# Reading a nanobody interface on an arachnid potassium channel

The target is potassium voltage-gated channel subfamily H member 3 from Arachnida, and the sequence used may represent just one domain.

Target sequence: MDAAIFIRVVPRHDSNFVLGNAQVPHLYPIVYCSDGFCDLTGFPRAQIMQKGSACTFLYGPETKEEHKQEIERALEKKMEHKLEVLLYKKGATAPFWCLLDIVPIKNEKHENVLFLVSTKDITKSKTDEMEMDDDGEDNGS

Starting nanobody, a 114-residue VHH: QVQLVESGGGLVQAGGSLRLSCAASGSVSGILVMGWYRQAPGKQRELVAAIFDDGSITYADSVKGRFTLSRDNAKNTVYLQMNSLKPEDTAVYYCNVVKNMLYWGQGTQVTVSS

Predicted structure:
């Protein structure tokens, strides 16, 4: 049955993700980042490859502490978790809405060896949703 | 299963050169990253250089301009040419492959004497 949990790295037209080494506690250092992740976040690959897969370098003033704790808990507890969180691209003063999906990857011995952390900018969907429900969003994105 | 065979380490004077190689064998399709990490005594393992599935190469700032990573795709082998070596480059160098999981070589010692 799943003799190895394949990396759920999906080379899709909008693949924006990193892989972290799940066996280094607290840091979960990034061991791969997709071109899409570099493009989305605005960070060069060399800088991303020096960071942890919790992606705390994307946090900023409007990033809720509750969401930071959700991310940390998912990694610490080795749980699949998906959340919508406000994050910041390199040099940005305004956040973007990120759909963040954390997936533990296990080897054939069922040991968690990698975290797949996928990102998607959903700011446009949030903006479109607000325009449909309420026409009050005029400069927040 | 991926097996990694490293070679090329050793003792060298500061300013000298070494060339490390790492050959991957076994289930080698779908490799996302091949590269090198290093670990000095009492320090955490750190990235040195990596080549990605799209062919792009990333270097740690501390080695940029001195080290060159290259890959022979036919042999699934990466080479790390290390020039202008410094005592701070002394470490065990580990080959790394990322595919469906992390694969590590046994490590090869590089010692740079001052």

The target's site combines helical residues, including Ala3, Ala4, Phe6, Ile7, Arg45, Ala46 and Met49, with strand residues such as Asn21, Val31, Tyr32 and Leu114, and the loop residues Ile30 and Asn107. The binder reaches it through its three CDR loops and framework Leu47. Numbering runs sequentially along each chain rather than following an antibody scheme.

All structures and outcomes here are model predictions, so experiments could show different effects on binding. Each variant carries replacements in the binder and is compared with the running best, initially the starting nanobody.

## 1. N100D+L102R

Both replacements lie in CDR3. Asn100 only brushes the target's Phe6, Ile105 and Leu114, while Leu102 rests against its Asn21, Val31 and Leu114.

The modelled interface deteriorates sharply, and the binder cannot be placed reliably. Putting charges beside a largely nonpolar surface probably costs hydration without compensation, though the two effects cannot be separated.

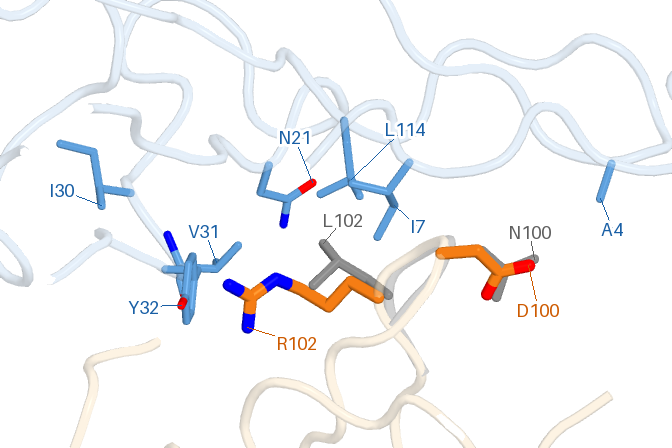
N100D+L102R is laid onto the earlier pose near target Ile7, Asn21, Val31 and Leu114, with old side chains gray, new ones orange and target residues blue. Each close-up shows one of several predicted models, with close polar atoms joined by dashes; the description keeps to bonds found in a majority of the models.

## 2. L32I+L102N

Binder Leu32, in CDR1, sits against the target's Ile7 and Tyr32. It becomes its isomer isoleucine, while Leu102, beside target Val31 and Leu114, becomes asparagine.

There is a large deterioration in the modelled interface, with no dependable pose. Asparagine is near leucine in size but polar, which may suit those neighbours poorly. Isoleucine's different branching could also contribute.

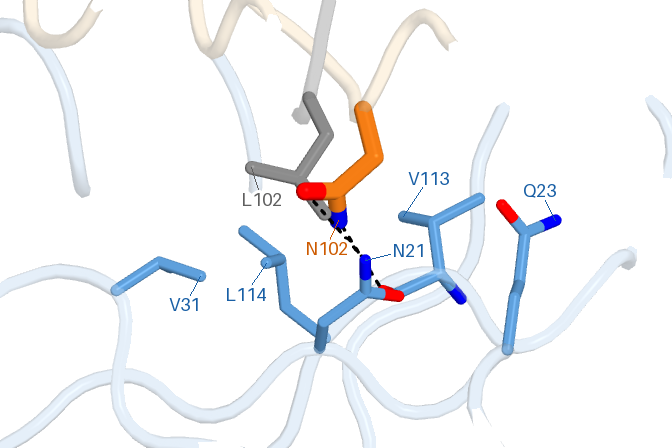
L102N is shown with target Asn21, Val31, Val113 and Leu114.

## 3. F52Y

Phe52, in CDR2, nestles among the target's Tyr32, Arg45 and Met49. Tyrosine adds a hydroxyl to its ring.

The modelled interface deteriorates, and the binder's position becomes uncertain. The space may be too snug for the hydroxyl, or offer it no hydrogen-bond partner.

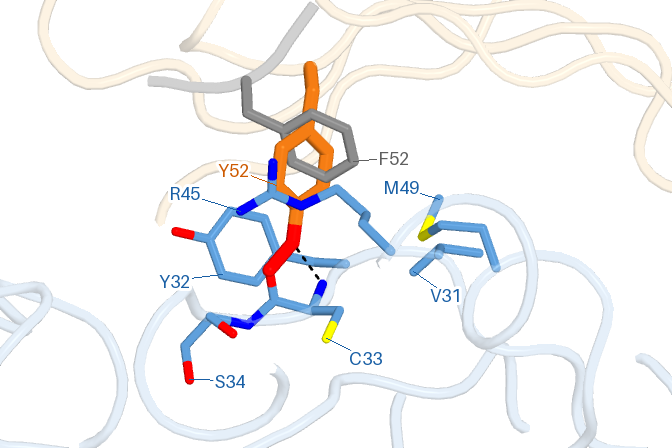
F52Y is shown among target Tyr32, Cys33, Arg45 and Met49.

## 4. F52Y+D53T

The same ring replacement now comes with threonine in place of Asp53, a CDR2 residue that grazes target Tyr32.

Here the modelled interface deteriorates severely, leaving no trustworthy arrangement. Because the decline exceeds that of F52Y alone, threonine seems to add a cost in this setting, perhaps by removing a charge or altering the loop's shape.

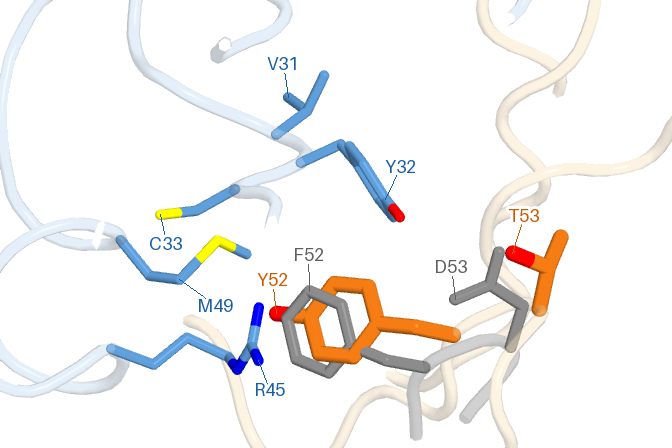
F52Y+D53T is shown near target Tyr32, Arg45 and Met49.

## 5. L32F+N100R

An aromatic ring replaces Leu32, which meets target Ile7 and Tyr32. Arginine replaces Asn100, which lies lightly against target Phe6, Ile105 and Leu114.

The result is a deterioration of the modelled interface, and the docking is unresolved. Both side chains grow, so crowding is plausible, but neither can be singled out.

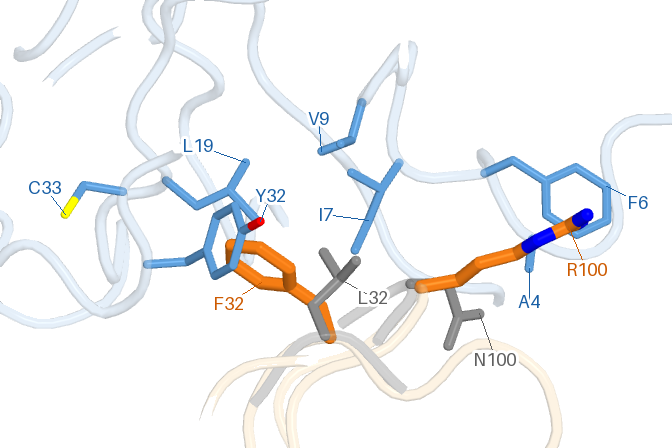
L32F+N100R is overlaid on the earlier pose beside target Phe6, Ile7, Leu19 and Tyr32.

## 6. L102G

Glycine removes the whole side chain that Leu102 sets against the target's Asn21, Val31 and Leu114.

This alone makes the modelled interface deteriorate greatly, with no settled placement. Position 102 probably needs to cover some nonpolar surface, although glycine may also loosen the backbone.

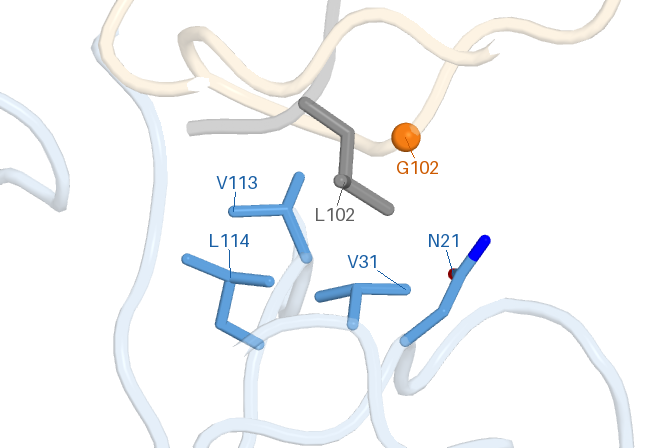
L102G is shown opposite target Asn21, Val31, Val113 and Leu114.

## 7. N100V

Valine puts a branched hydrocarbon in place of Asn100, with its faint contacts to target Phe6, Ile105 and Leu114.

The modelled interface deteriorates steeply and yields no credible pose. The old contacts do not explain this, since the neighbours are hydrophobic. Asparagine's polar group may help to shape the loop.

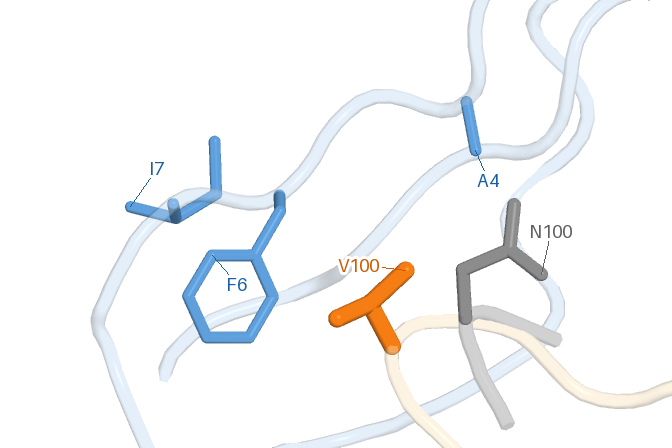
N100V is shown near target Ala4, Phe6 and Ile7.

## 8. N100T+M101G

Threonine replaces the loosely engaged Asn100, and glycine replaces its CDR3 neighbour Met101, which leans on target Asn107.

The modelled interface improves greatly, making this variant the running best. Thr100 settles against target Ala4, while Gly101 just skims Val113 and Leu114. Elsewhere, binder Asp53 gains a salt bridge to target Arg12, Leu102 reaches target Val113, and binder Tyr103 hydrogen-bonds to target Glu108.

Such scattered gains suggest that the binder reseats itself. Glycine may let the loop turn more easily, and threonine offers valine's shape with a polar hydroxyl. Neither is isolated, so the credit belongs to the pair.

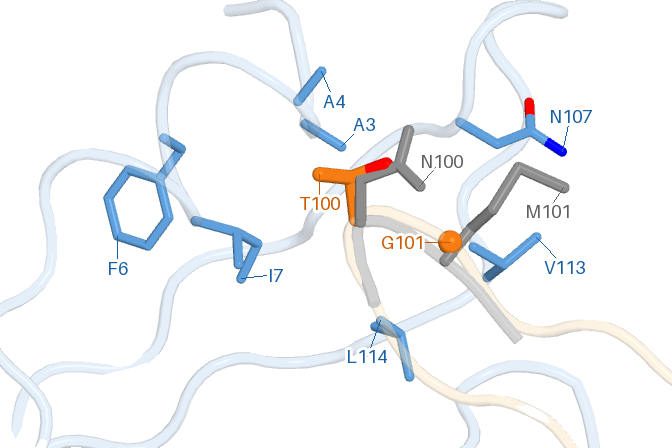
N100T+M101G is shown with target Ala3, Ala4, Asn107, Val113 and Leu114.

## 9. F52W

With N100T+M101G carried forward, tryptophan replaces Phe52 between the target's Tyr32, Arg45 and Met49.

A large deterioration of the modelled interface follows, with no convincing placement. Taken with the tyrosine result, this suggests that the space accommodates a phenyl ring but little more.

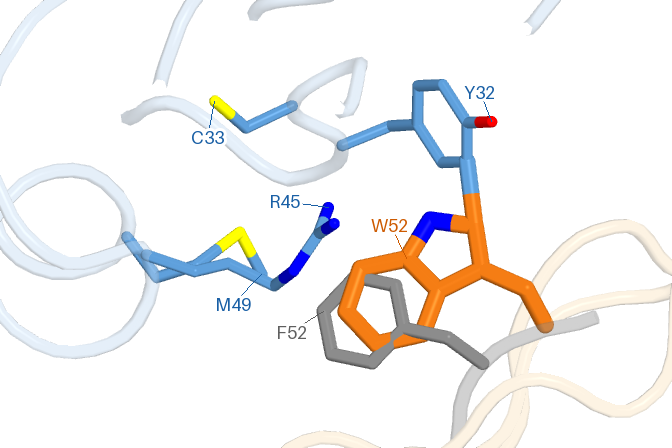
F52W is shown among target Tyr32, Cys33, Arg45 and Met49.

## 10. D53E+L102V

Asp53, now salt-bridged to target Arg12, lengthens to glutamate. Leu102, which touches target Asn21, Val31, Val113 and Leu114, shortens to valine.

The modelled interface improves, and both replacements join the running best. Glu53 trades the salt bridge for a hydrogen bond and close contact with target Tyr32. Val102 keeps only Asn21 and Val31, and binder Thr58 gains contact with target Arg45. Binder Ser56 and Tyr103 lose their hydrogen bonds to target Arg45 and Glu108, respectively, and Thr100 leaves Ala4.

Glutamate's reach may secure Tyr32 while valine preserves enough nonpolar cover, but their shares of the gain are unknown.

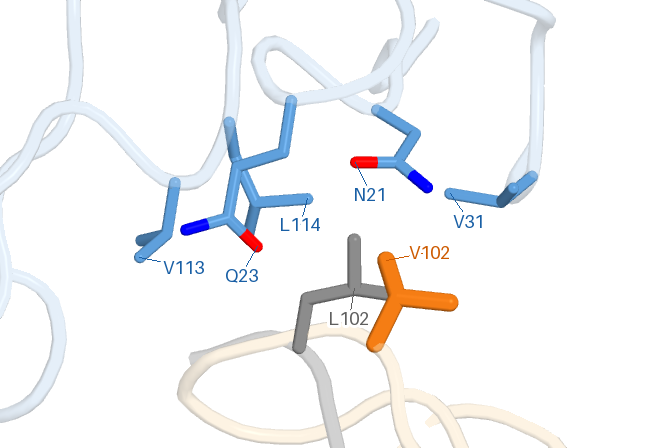
L102V is shown with target Asn21, Val31, Val113 and Leu114.

## 11. L32F

Phenylalanine now replaces Leu32 on its own, at the contact with target Ile7 and Tyr32.

The modelled interface deteriorates heavily. The ring keeps Tyr32 and reaches target Phe6 and Leu19, but loses Ile7. Binder Thr100 now meets Ile7, and binder Val33 gains contact with Tyr32. The bulkier ring may displace the target's first helix from a better fit, so new contacts need not mean progress.

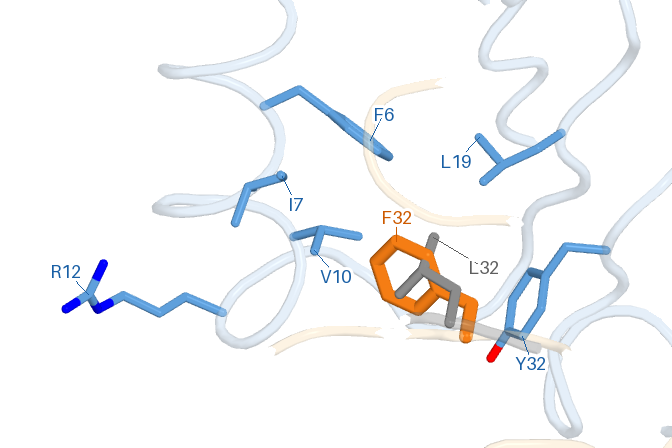
L32F is shown among target Phe6, Ile7, Leu19 and Tyr32.

## 12. Y59M

Tyr59, in CDR2, has only a glancing contact with target Ala46. Methionine replaces its ring with a flexible chain.

The modelled interface is essentially unchanged, and the running best keeps tyrosine. Met59 is similarly remote from Ala46. Binder Val33 gains contact with target Tyr32, while Val102 loses target Val31. Position 59 is probably too peripheral for this replacement to matter much.

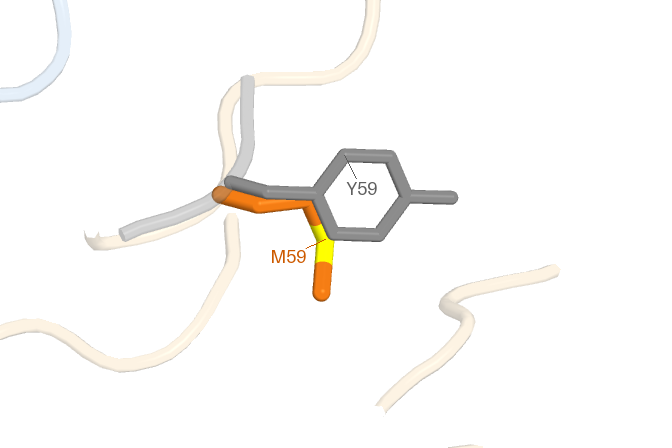
Y59M is shown with no target residue near enough to draw.

## 13. F52L+T100E

Leucine replaces Phe52 amid target Tyr32, Arg45 and Met49. Glutamate replaces Thr100, which in the running best rests on target Ala3.

The modelled interface deteriorates drastically, and no reliable complex emerges. Leucine may underfill the ring's space, and glutamate brings charge to a nonpolar stretch of helix. Either or both could be responsible.

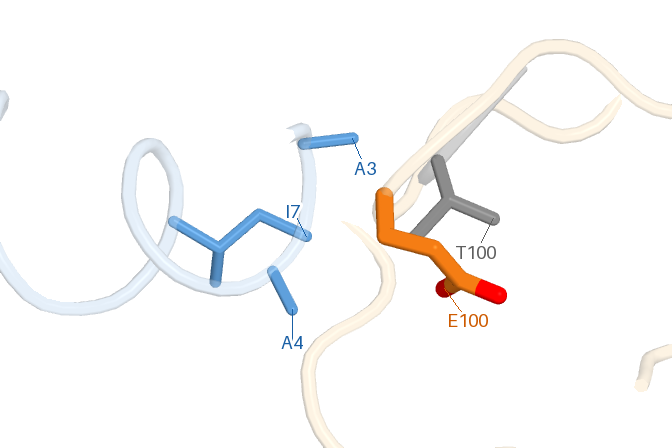
T100E is shown near target Ala3, Ala4 and Ile7.

## 14. T58N+T100S

Thr58, in CDR2, lies against target Arg45 and Ala46, and Thr100 against target Ala3. They become asparagine and serine.

With this pair the modelled interface deteriorates strongly, and the pose is left in doubt. Both replacements stay polar but give up threonine's methyl group and branching near the backbone. Those features may provide a close fit at one or both positions.

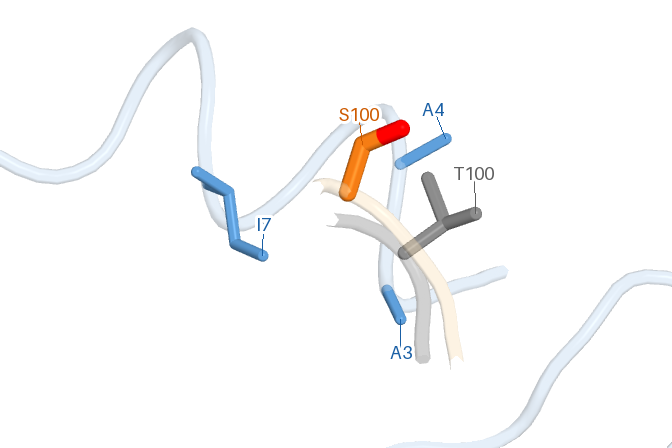
T100S is shown beside target Ala3, Ala4 and Ile7.

## 15. K99I

Lys99, in CDR3, makes only slight contact with the target's Ile7 and Leu114. Isoleucine is shorter, branched and uncharged.

The modelled interface suffers a major deterioration, with no secure placement of the binder. Hydrophobic neighbours evidently do not guarantee that a hydrophobic replacement fits. This position may need a long, flexible chain whose charged tip can reach water.

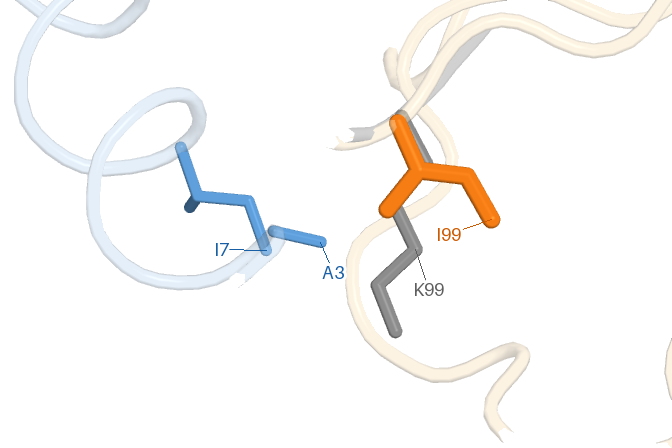
K99I is shown near target Ala3 and Ile7.

## 16. K99R

Arginine replaces the same Lys99, at the fringe of target Ile7 and Leu114, keeping its positive charge.

The modelled interface improves, and K99R enters the running best. Arg99 lies firmly against target Ile7, and binder Val33 gains contact with target Tyr32. Arginine's long stem and flat end probably cover Ile7 better while retaining the charge that isoleucine lacks.

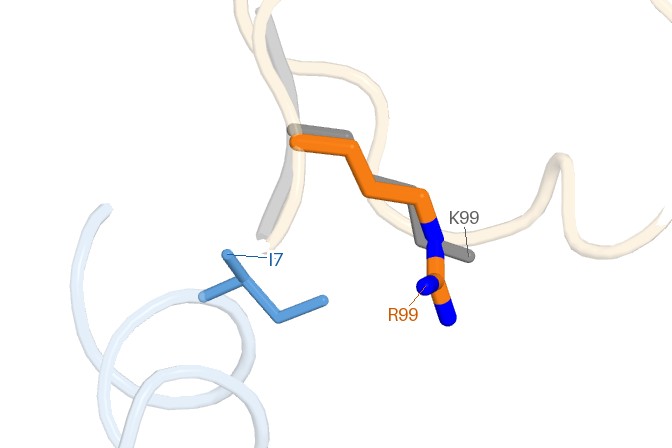
K99R is shown beside target Ile7.

## The final design

The overall best is variant 16, carrying D53E+K99R+N100T+M101G+L102V. Its modelled interface is much improved over the start and is predicted with confidence.

Final sequence: QVQLVESGGGLVQAGGSLRLSCAASGSVSGILVMGWYRQAPGKQRELVAAIFEDGSITYADSVKGRFTLSRDNAKNTVYLQMNSLKPEDTAVYYCNVVRTGVYWGQGTQVTVSS

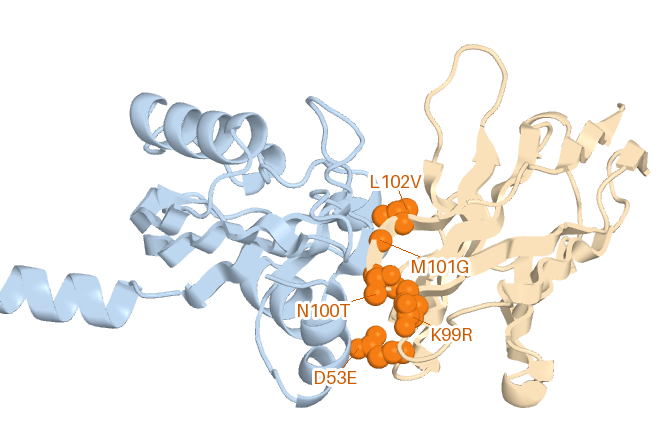
The whole final complex is shown with the target pale blue, the binder pale orange and side chains that differ from the start as orange spheres.

## What this target wants from a binder

The predictions favor a closely fitted, largely nonpolar surface around target Tyr32. Binder Phe52 supplies a plain aromatic ring among Tyr32, Arg45 and Met49, and Leu32 fits against Ile7, Val10 and Tyr32. Binder Val33 also touches Tyr32, and Glu53 offers it a hydrogen-bond acceptor. Alongside, binder Leu47 covers target Met49, and Thr58 meets Arg45 and Ala46.

In CDR3, the predictions favor a long, positive side chain at 99, preferably arginine, against target Ile7. They also favor the small pair Thr100 and Gly101, with threonine on target Ala3, and a modest hydrophobic residue at 102 against Asn21 and Val31. Binder Val98 adds further contact with Val31.

The clearest things to avoid, by these predictions, are a larger ring at 52, phenylalanine at 32, glycine at 102, isoleucine at 99 and valine at 100. Charges at 100 and charged or polar residues at 102 also look unfavorable, though they appear only in paired replacements. Binder Asp54 remains near the like-charged target Asp35, a possible repulsion that no variant tests.